# Reading a nanobody interface, swap by swap

The surface this nanobody covers is mostly loop, bordered by short stretches of helix, and it mixes prolines and phenylalanines with a few charged side chains. It belongs to an antibiotic biosynthesis monooxygenase from Actinomycetota. All structures and binding changes here are computed; none is measured in a laboratory.

Target: MIMRVWRGWTRPEDAADYERYMEEMALPAYGNVEGNLAVYMARRDDGDRVEFAMFTVWDSIEAIERFAGPDYERAVFFPEDERFLVDKELTVSHYEIYGSR

Starting nanobody: EVQLVESGGGLVQPGGSLRLSCAASGRLDGLQWVGWYRQAPGKGRELVAGILTANGFTGYADSVKGRFTISRDNAKNTLYLQMNSLRPEDTAVYYCAFMLYEDDEDRLDLYTYWGQGTLVTVSS

In silico complex, binder last:
Amino acid sequence: MIMRVWRGWTRPEDAADYERYMEEMALPAYGNVEGNLAVYMARRDDGDRVEFAMFTVWDSIEAIERFAGPDYERAVFFPEDERFLVDKELTVSHYEIYGSR
Amino acid sequence: EVQLVESGGGLVQPGGSLRLSCAASGRLDGLQWVGWYRQAPGKGRELVAGILTANGFTGYADSVKGRFTISRDNAKNTLYLQMNSLRPEDTAVYYCAFMLYEDDEDRLDLYTYWGQGTLVTVSS
């Protein structure tokens, strides 16, 4: 199993709206993909910004490619991200999951 | 360099239909998102509909759900917007936008390219 980690940052005043946007747009897009096992949408305060993270679990790299394309280490962005995000990571991290409870 | 040309706008009565087209040319490697936006007079540009290119997932603004359909012809590099049951509130300049990664040597960048727009007027 593989964990994929996406990160982006908003202004604090936009954070609540971005949460709703992620739930309405991003969450269904992941749910459409065979081999996506879980999606965790998380946030934390980060100084004068709010950091958002999508922790997603996949059964294979091939499943990730069905979501992100053949250059699967590139981040996937949704239509309103440009309006909300003041910073983002264009390359996302992937972790082999070696244990869970 | 990517160039986008919209077409298909015009004057239509309420309840009518139009089909917008967006022809893309240039290097489209790294294409992530394609979409239609609109800008009404005195308002900001807003998303209407879009497609994630890797898997075909589509998203729509609430105001157009059930009336507009976005589609793409990959062979022709053309994006379409079928607009049905048009209302006066749909009057706007419609823009297509293509968002893609450019990987130039040691730098990965994400760019959005825009067309010049096509006017849709819905009036009785």

Numbering runs sequentially along each chain and follows no antibody scheme. The binder's CDR1 and framework meet the target's Pro79, CDR2 reaches Pro28, Ala29, Ala68 and Val76, and CDR3 runs from Arg74 and Leu90 across Phe77 to Glu82.

Each round swaps binder residues in the reference, the best design up to that point, and is compared with it. The residues they contact are always the target's.

## Round 1

Problem. Trp33 in CDR1 rests on the target's Pro79, and Phe57 in CDR2 covers Pro28 and Ala29. What does W33E/F57M do?

Solution. Computed binding goes down, so the reference stays. Glu33 only grazes Phe77 and Pro79, while Met57 keeps just Ala29. A carboxylate is probably a poor neighbour for these nonpolar rings, though either swap could contribute.

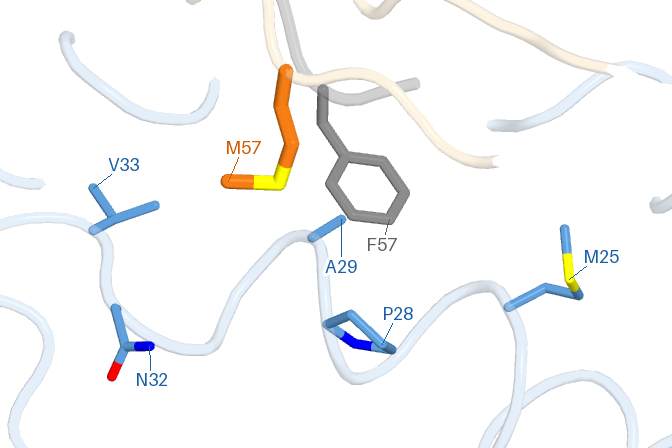
F57M near the target's Pro28 and Ala29, with the old side chain gray, the new one orange and target residues blue. Each close-up shows one of several predicted models, with close polar atoms joined by dashes; the text goes by what most predictions agree on, which may be fewer bonds.

## Round 2

Problem. In CDR3, Leu108 lies against the target's Arg74, and Asp109 brushes Leu90. How does L108R/D109E fare?

Solution. Predicted binding is weaker, and the pair is dropped. Glu109 remains marginal, and the binder's Tyr101 gains contact with Phe77. Arg108 still meets Arg74, but brings two positive charges together, a plausible cost in this arrangement.

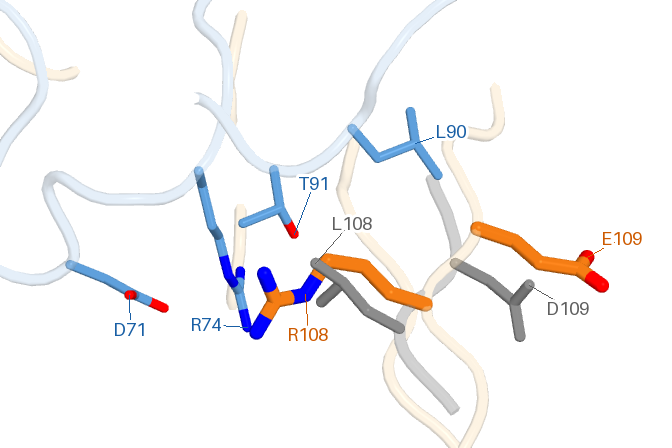
L108R/D109E beside the target's Arg74 and Leu90.

## Round 3

Problem. Gly30 in CDR1 hardly reaches the target's Arg74, while Phe57 sits over Pro28 and Ala29. What follows from G30I/F57M?

Solution. The modelled interface deteriorates, leaving the reference in place. Yet Ile30 leans on Arg74, Met57 keeps both partners, and new contacts appear with Phe77, Glu80 and Lys88. The contacts do not explain the loss.

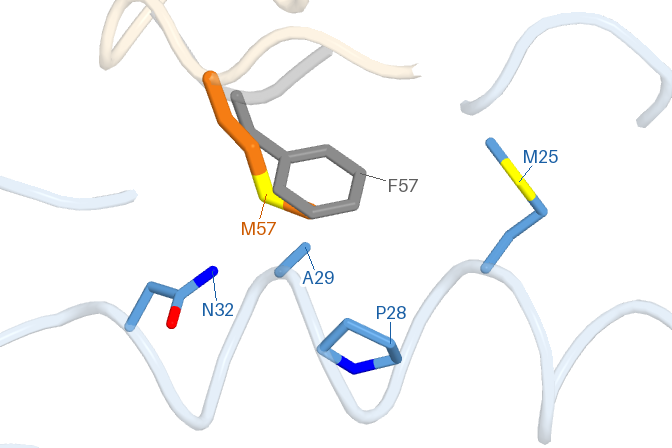
F57M with the target's Met25, Pro28 and Ala29.

## Round 4

Problem. Tyr101 in CDR3 lies against the target's Arg74 and Leu90 and hydrogen-bonds to the backbone of Ala75. Gly30 skims Arg74. What is the effect of G30P/Y101R?

Solution. Computed binding goes down sharply, and neither swap is kept. Arg101 preserves the backbone bond but loses the ring's packing and puts like charge near Arg74. Pro30 has no lasting partner, and the binder's Leu108 leaves Arg74. Repulsion may be responsible, as may a loop stiffened by proline.

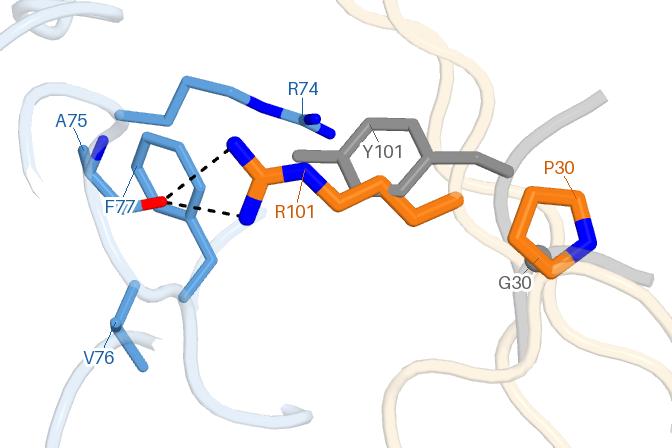
G30P/Y101R near the target's Arg74 and Ala75, with the old binder superimposed on the new pose.

## Round 5

Problem. In CDR2, Leu52 touches the target's Val76, and Asn55 sits loosely by Ala29, Val33, Arg66 and Phe67. Where does L52G/N55D lead?

Solution. The pair is predicted to be harmful and is set aside. Gly52 has no side chain to offer Val76, and Asp55 forms no salt bridge with nearby Arg66. Lost hydrophobic bulk and an unpaired charge are both possible causes.

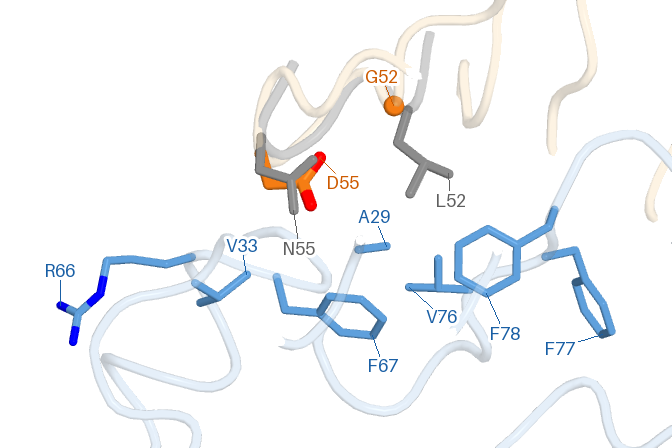
L52G/N55D facing the target's Arg66, Phe67 and Val76.

## Round 6

Problem. Trp33 and Phe57 present aromatic rings to the target's Pro79 and Pro28, respectively. How does W33I/F57I compare?

Solution. Predicted binding is reduced, so the reference holds. Ile33 reaches Phe78 and Pro79, but Ile57 trades Pro28 for the target's Asn32, and the binder's Ala54 loses Ala68. A side chain branched near the backbone may cover this helix less well than a ring.

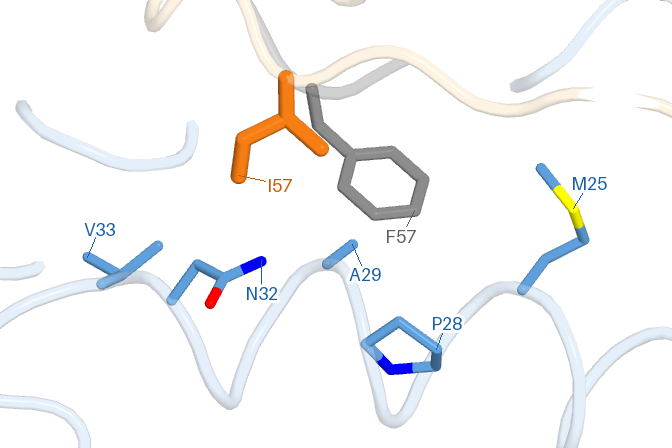
F57I near the target's Pro28, Ala29 and Asn32.

## Round 7

Problem. Leu108 flanks the target's Arg74, and Thr112, later in CDR3, hydrogen-bonds to Glu82. What happens with L108N/T112D?

Solution. Predicted binding is much weaker, and the pair is discarded. Asn108 merely brushes Leu90, while Asp112 meets Glu82 without the hydrogen bond. Placing acid beside acid is a likely penalty, as is the lost leucine contact. A new salt bridge from the binder's Asp109 to Lys88 does not compensate.

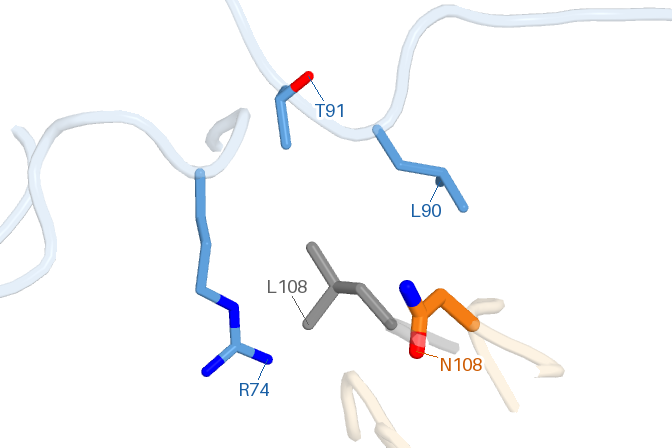
L108N near the target's Arg74, Leu90 and Thr91.

## Round 8

Problem. Asn55 has only glancing contacts around the target's Arg66, whereas Phe57 lies on Pro28 and Ala29. What comes of N55D/F57G?

Solution. Computed binding goes down, and the reference remains. Asp55 stays peripheral, Gly57 holds on to nothing, and the binder's Leu52 slips off Val76. Uncovering the helix probably matters, although N55D may share the blame.

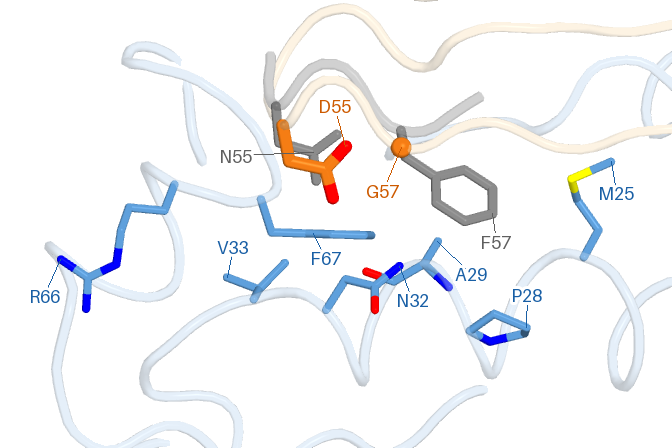
N55D/F57G opposite the target's Pro28, Ala29 and Arg66.

## Round 9

Problem. Asp103 in CDR3 forms a salt bridge with the target's Arg74, and Phe57 spans Pro28 and Ala29. What does F57V/D103N change?

Solution. The modelled interface deteriorates, so these swaps go no further. Val57 reaches only Ala29, and neutral Asn103 loses touch with the target. Reduced helix coverage and the missing charge pair could each account for it.

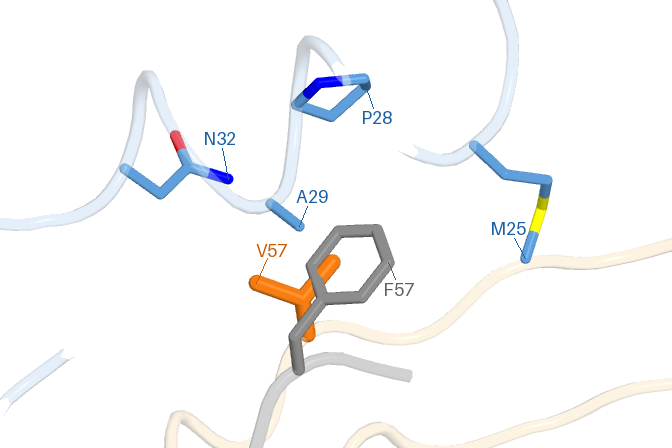
F57V beside the target's Pro28 and Ala29.

## Round 10

Problem. Tyr101 and Leu108 both lie against the target's Arg74, and the tyrosine also engages Ala75 and Leu90. How does Y101Q/L108R turn out?

Solution. Predicted binding is essentially unchanged, and the reference is retained. Gln101 makes backbone-mediated hydrogen bonds with Arg74 and Leu90 and still lies against the latter. Arg108 only skims Leu90, without the close like charge of round 2. The binder's Gln32 also bonds to the backbones of Ala75 and Phe77, so polar contacts may offset lost packing.

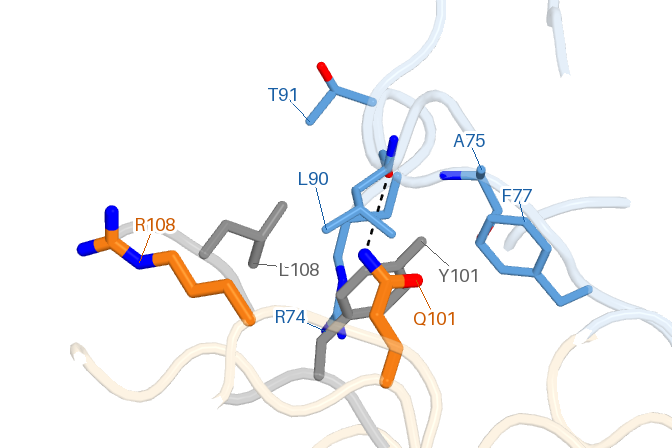
Y101Q/L108R with the target's Arg74, Ala75 and Leu90.

## Round 11

Problem. Tyr101 links the target's Arg74, Ala75 and Leu90, while Asp109 just reaches Leu90. What is the result of Y101G/D109Y?

Solution. Predicted binding is greatly reduced, and the pair is rejected. Neither new residue maintains a contact, and the binder settles differently, its Leu47 moving from Pro79 to Met25. Position 101 probably helps anchor CDR3, which glutamine can manage and glycine cannot.

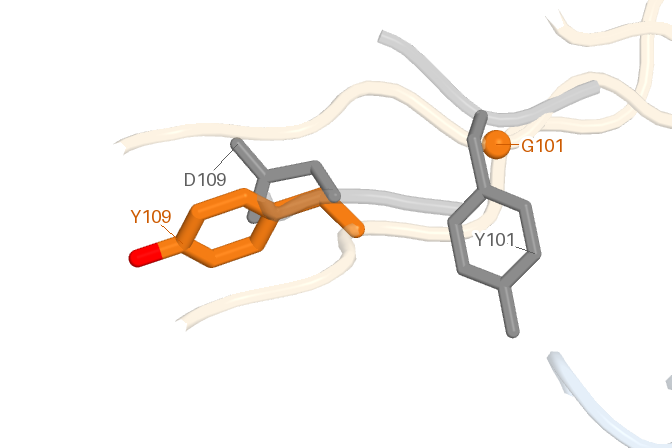
Y101G/D109Y, with the old binder superimposed on the new pose and no target residue near enough to draw.

## Round 12

Problem. Leu110 in CDR3 rests against the target's Phe77, and Asn55 hovers near Arg66 and Phe67. What does N55V/L110K bring?

Solution. Computed binding goes down steeply, and the reference stands. The binder cannot be placed reliably, so no new contacts can be read. Burying lysine's charge against Phe77 would be costly, but the valine cannot be ruled out.

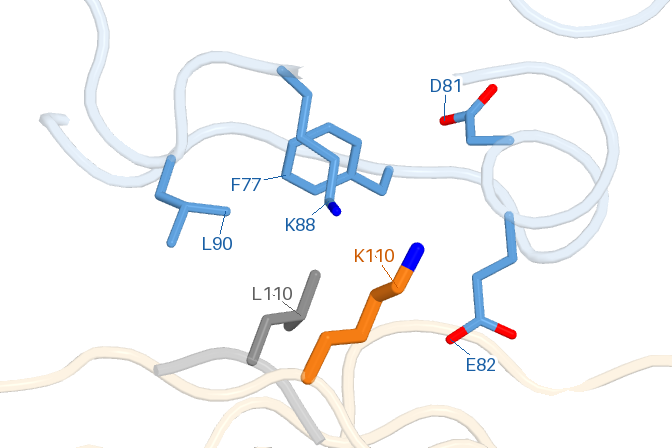
L110K near the target's Phe77, Glu82 and Lys88.

## Round 13

Problem. Trp33 contacts the target's Pro79, and Phe57 contacts Pro28 and Ala29. How does W33M/F57M perform?

Solution. The pair is predicted to be harmless, but no gain means no new reference. The methionines preserve all three contacts, and the binder's Gln32 bonds to the Phe77 backbone. This design differs from round 1 only at position 33, so methionine suits that site better than glutamate, probably because it is uncharged.

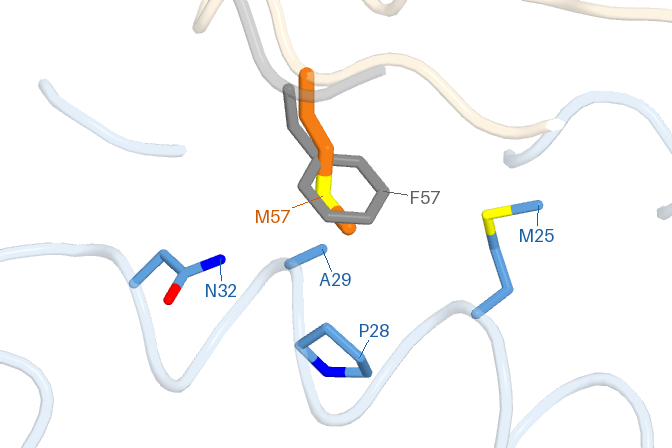
F57M alongside the target's Pro28 and Ala29.

## Round 14

Problem. Trp33 lays its large ring on the target's Pro79, and Asp109 sits at the edge of Leu90. What happens with W33S/D109S?

Solution. Predicted binding is stronger, and this design becomes the reference. Ser33 and the binder's Gln32 both hydrogen-bond to the backbone of Phe77, and framework Tyr37 bonds to that of Glu80. Ser109 stays marginal. A small side chain at 33 may give CDR1 access to the target's main chain, though removing the charge at 109 could also help.

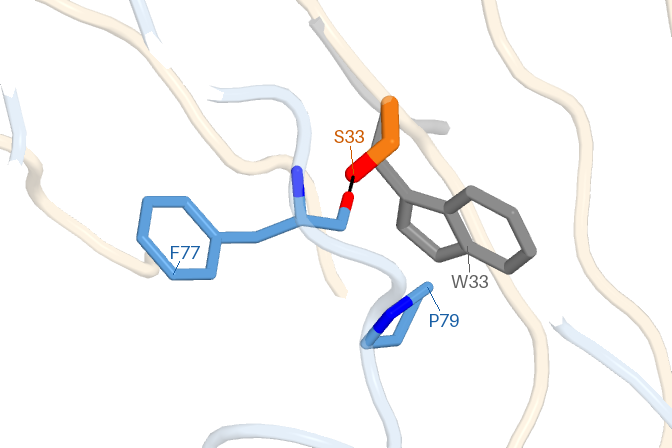
W33S beside the target's Phe77 and Pro79.

## Round 15

Problem. In the reference, Gln32 in CDR1 bonds to the target's Phe77 backbone, and Phe57 touches Pro28, Ala29 and Phe78. What does Q32N/F57Y do?

Solution. The modelled interface improves, and both swaps are carried forward. The binder's Asn32 keeps the bond and also nestles against Phe77, although Ser33 loses its own bond there. Tyr57 still covers Pro28 and Ala29, and framework Leu47 returns to Pro79. The shorter amide may fit more snugly, but its share cannot be separated from the tyrosine's.

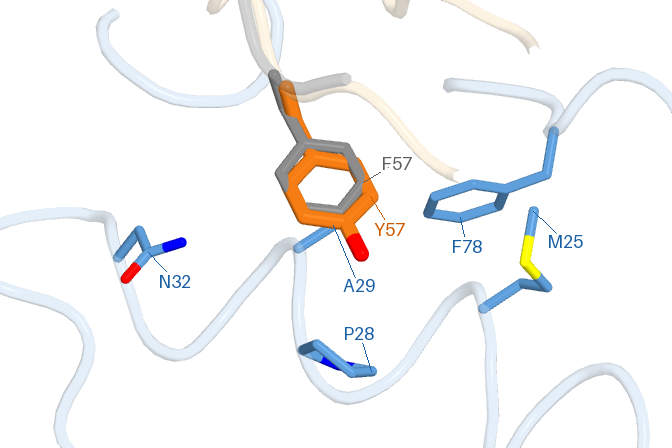
F57Y near the target's Pro28, Ala29 and Phe78.

## Round 16

Problem. Asn55 now lies against the target's Phe67 and bonds to its backbone, while Gly59 in CDR2 scarcely reaches Met25. How does N55S/G59S fare?

Solution. Computed binding goes up, giving a new reference. Ser59 makes firm contact with Met25, whereas Ser55 gives up the bond and only brushes Val33, Arg66 and Phe67. Some packing against Phe77 disappears too. Filling space beside Met25 may help, but the contacts alone do not account for the gain.

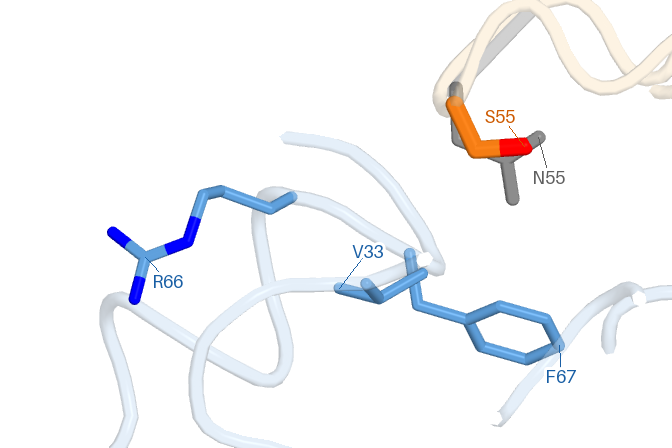
N55S near the target's Val33, Arg66 and Phe67.

## Round 17

Problem. Tyr57 covers the target's Pro28 and Ala29, and Leu108 touches both Arg74 and Leu90. What follows from Y57N/L108Q?

Solution. Predicted binding is weaker, so the reference stays. Asn57 retains only Ala29. Gln108 keeps Leu90 and hydrogen-bonds to Arg74 and Thr91, but these bonds apparently fail to repay the nonpolar surface lost at the two sites.

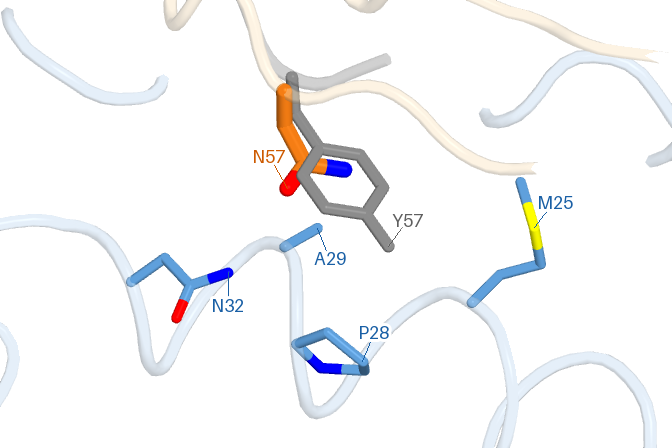
Y57N opposite the target's Pro28 and Ala29.

## What this target wants from a binder

The best design comes from round 16 and carries Q32N/W33S/N55S/F57Y/G59S/D109S. Its predicted binding is far stronger than the starting nanobody's, and its interface is modelled with confidence.

Final nanobody: EVQLVESGGGLVQPGGSLRLSCAASGRLDGLNSVGWYRQAPGKGRELVAGILTASGYTSYADSVKGRFTISRDNAKNTLYLQMNSLRPEDTAVYYCAFMLYEDDEDRLSLYTYWGQGTLVTVSS

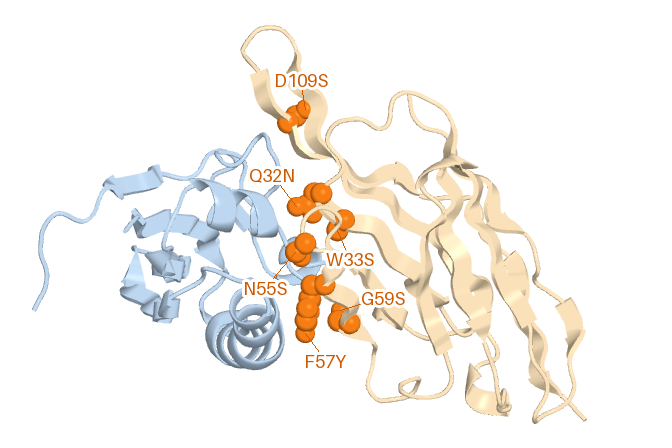
The final complex, with the target pale blue, the binder pale orange and side chains that differ from the start as orange spheres.

Because every round changes two residues, individual preferences remain inferences. Along the target's loop, the predictions favor uncharged partners for the exposed backbone: the binder's Asn32 bonds to Phe77, Tyr37 to Pro79 and Tyr101 to Ala75. Position 101 seems to need a side chain that both packs and hydrogen-bonds, with glutamine tolerated in one pairing.

They also favor hydrophobic cover around those bonds. The binder's Leu47 meets Pro79, Leu52 meets Val76 and Phe78, Leu108 meets Arg74 and Leu90, and Leu110 meets Phe77 and Leu90. Position 57 does best with an aromatic ring spanning the target's Pro28 and Ala29, though methionine can serve. Small serines suit 33, 55, 59 and 109, and Thr112 supplies a neutral hydrogen-bond donor to the target's Glu82.

The predictions argue against positive charge close to the target's Arg74, acids at binder positions 33, 55 or 112, lysine at 110, glycine at 52, 57 or 101, and side chains at 57 that leave Pro28 uncovered.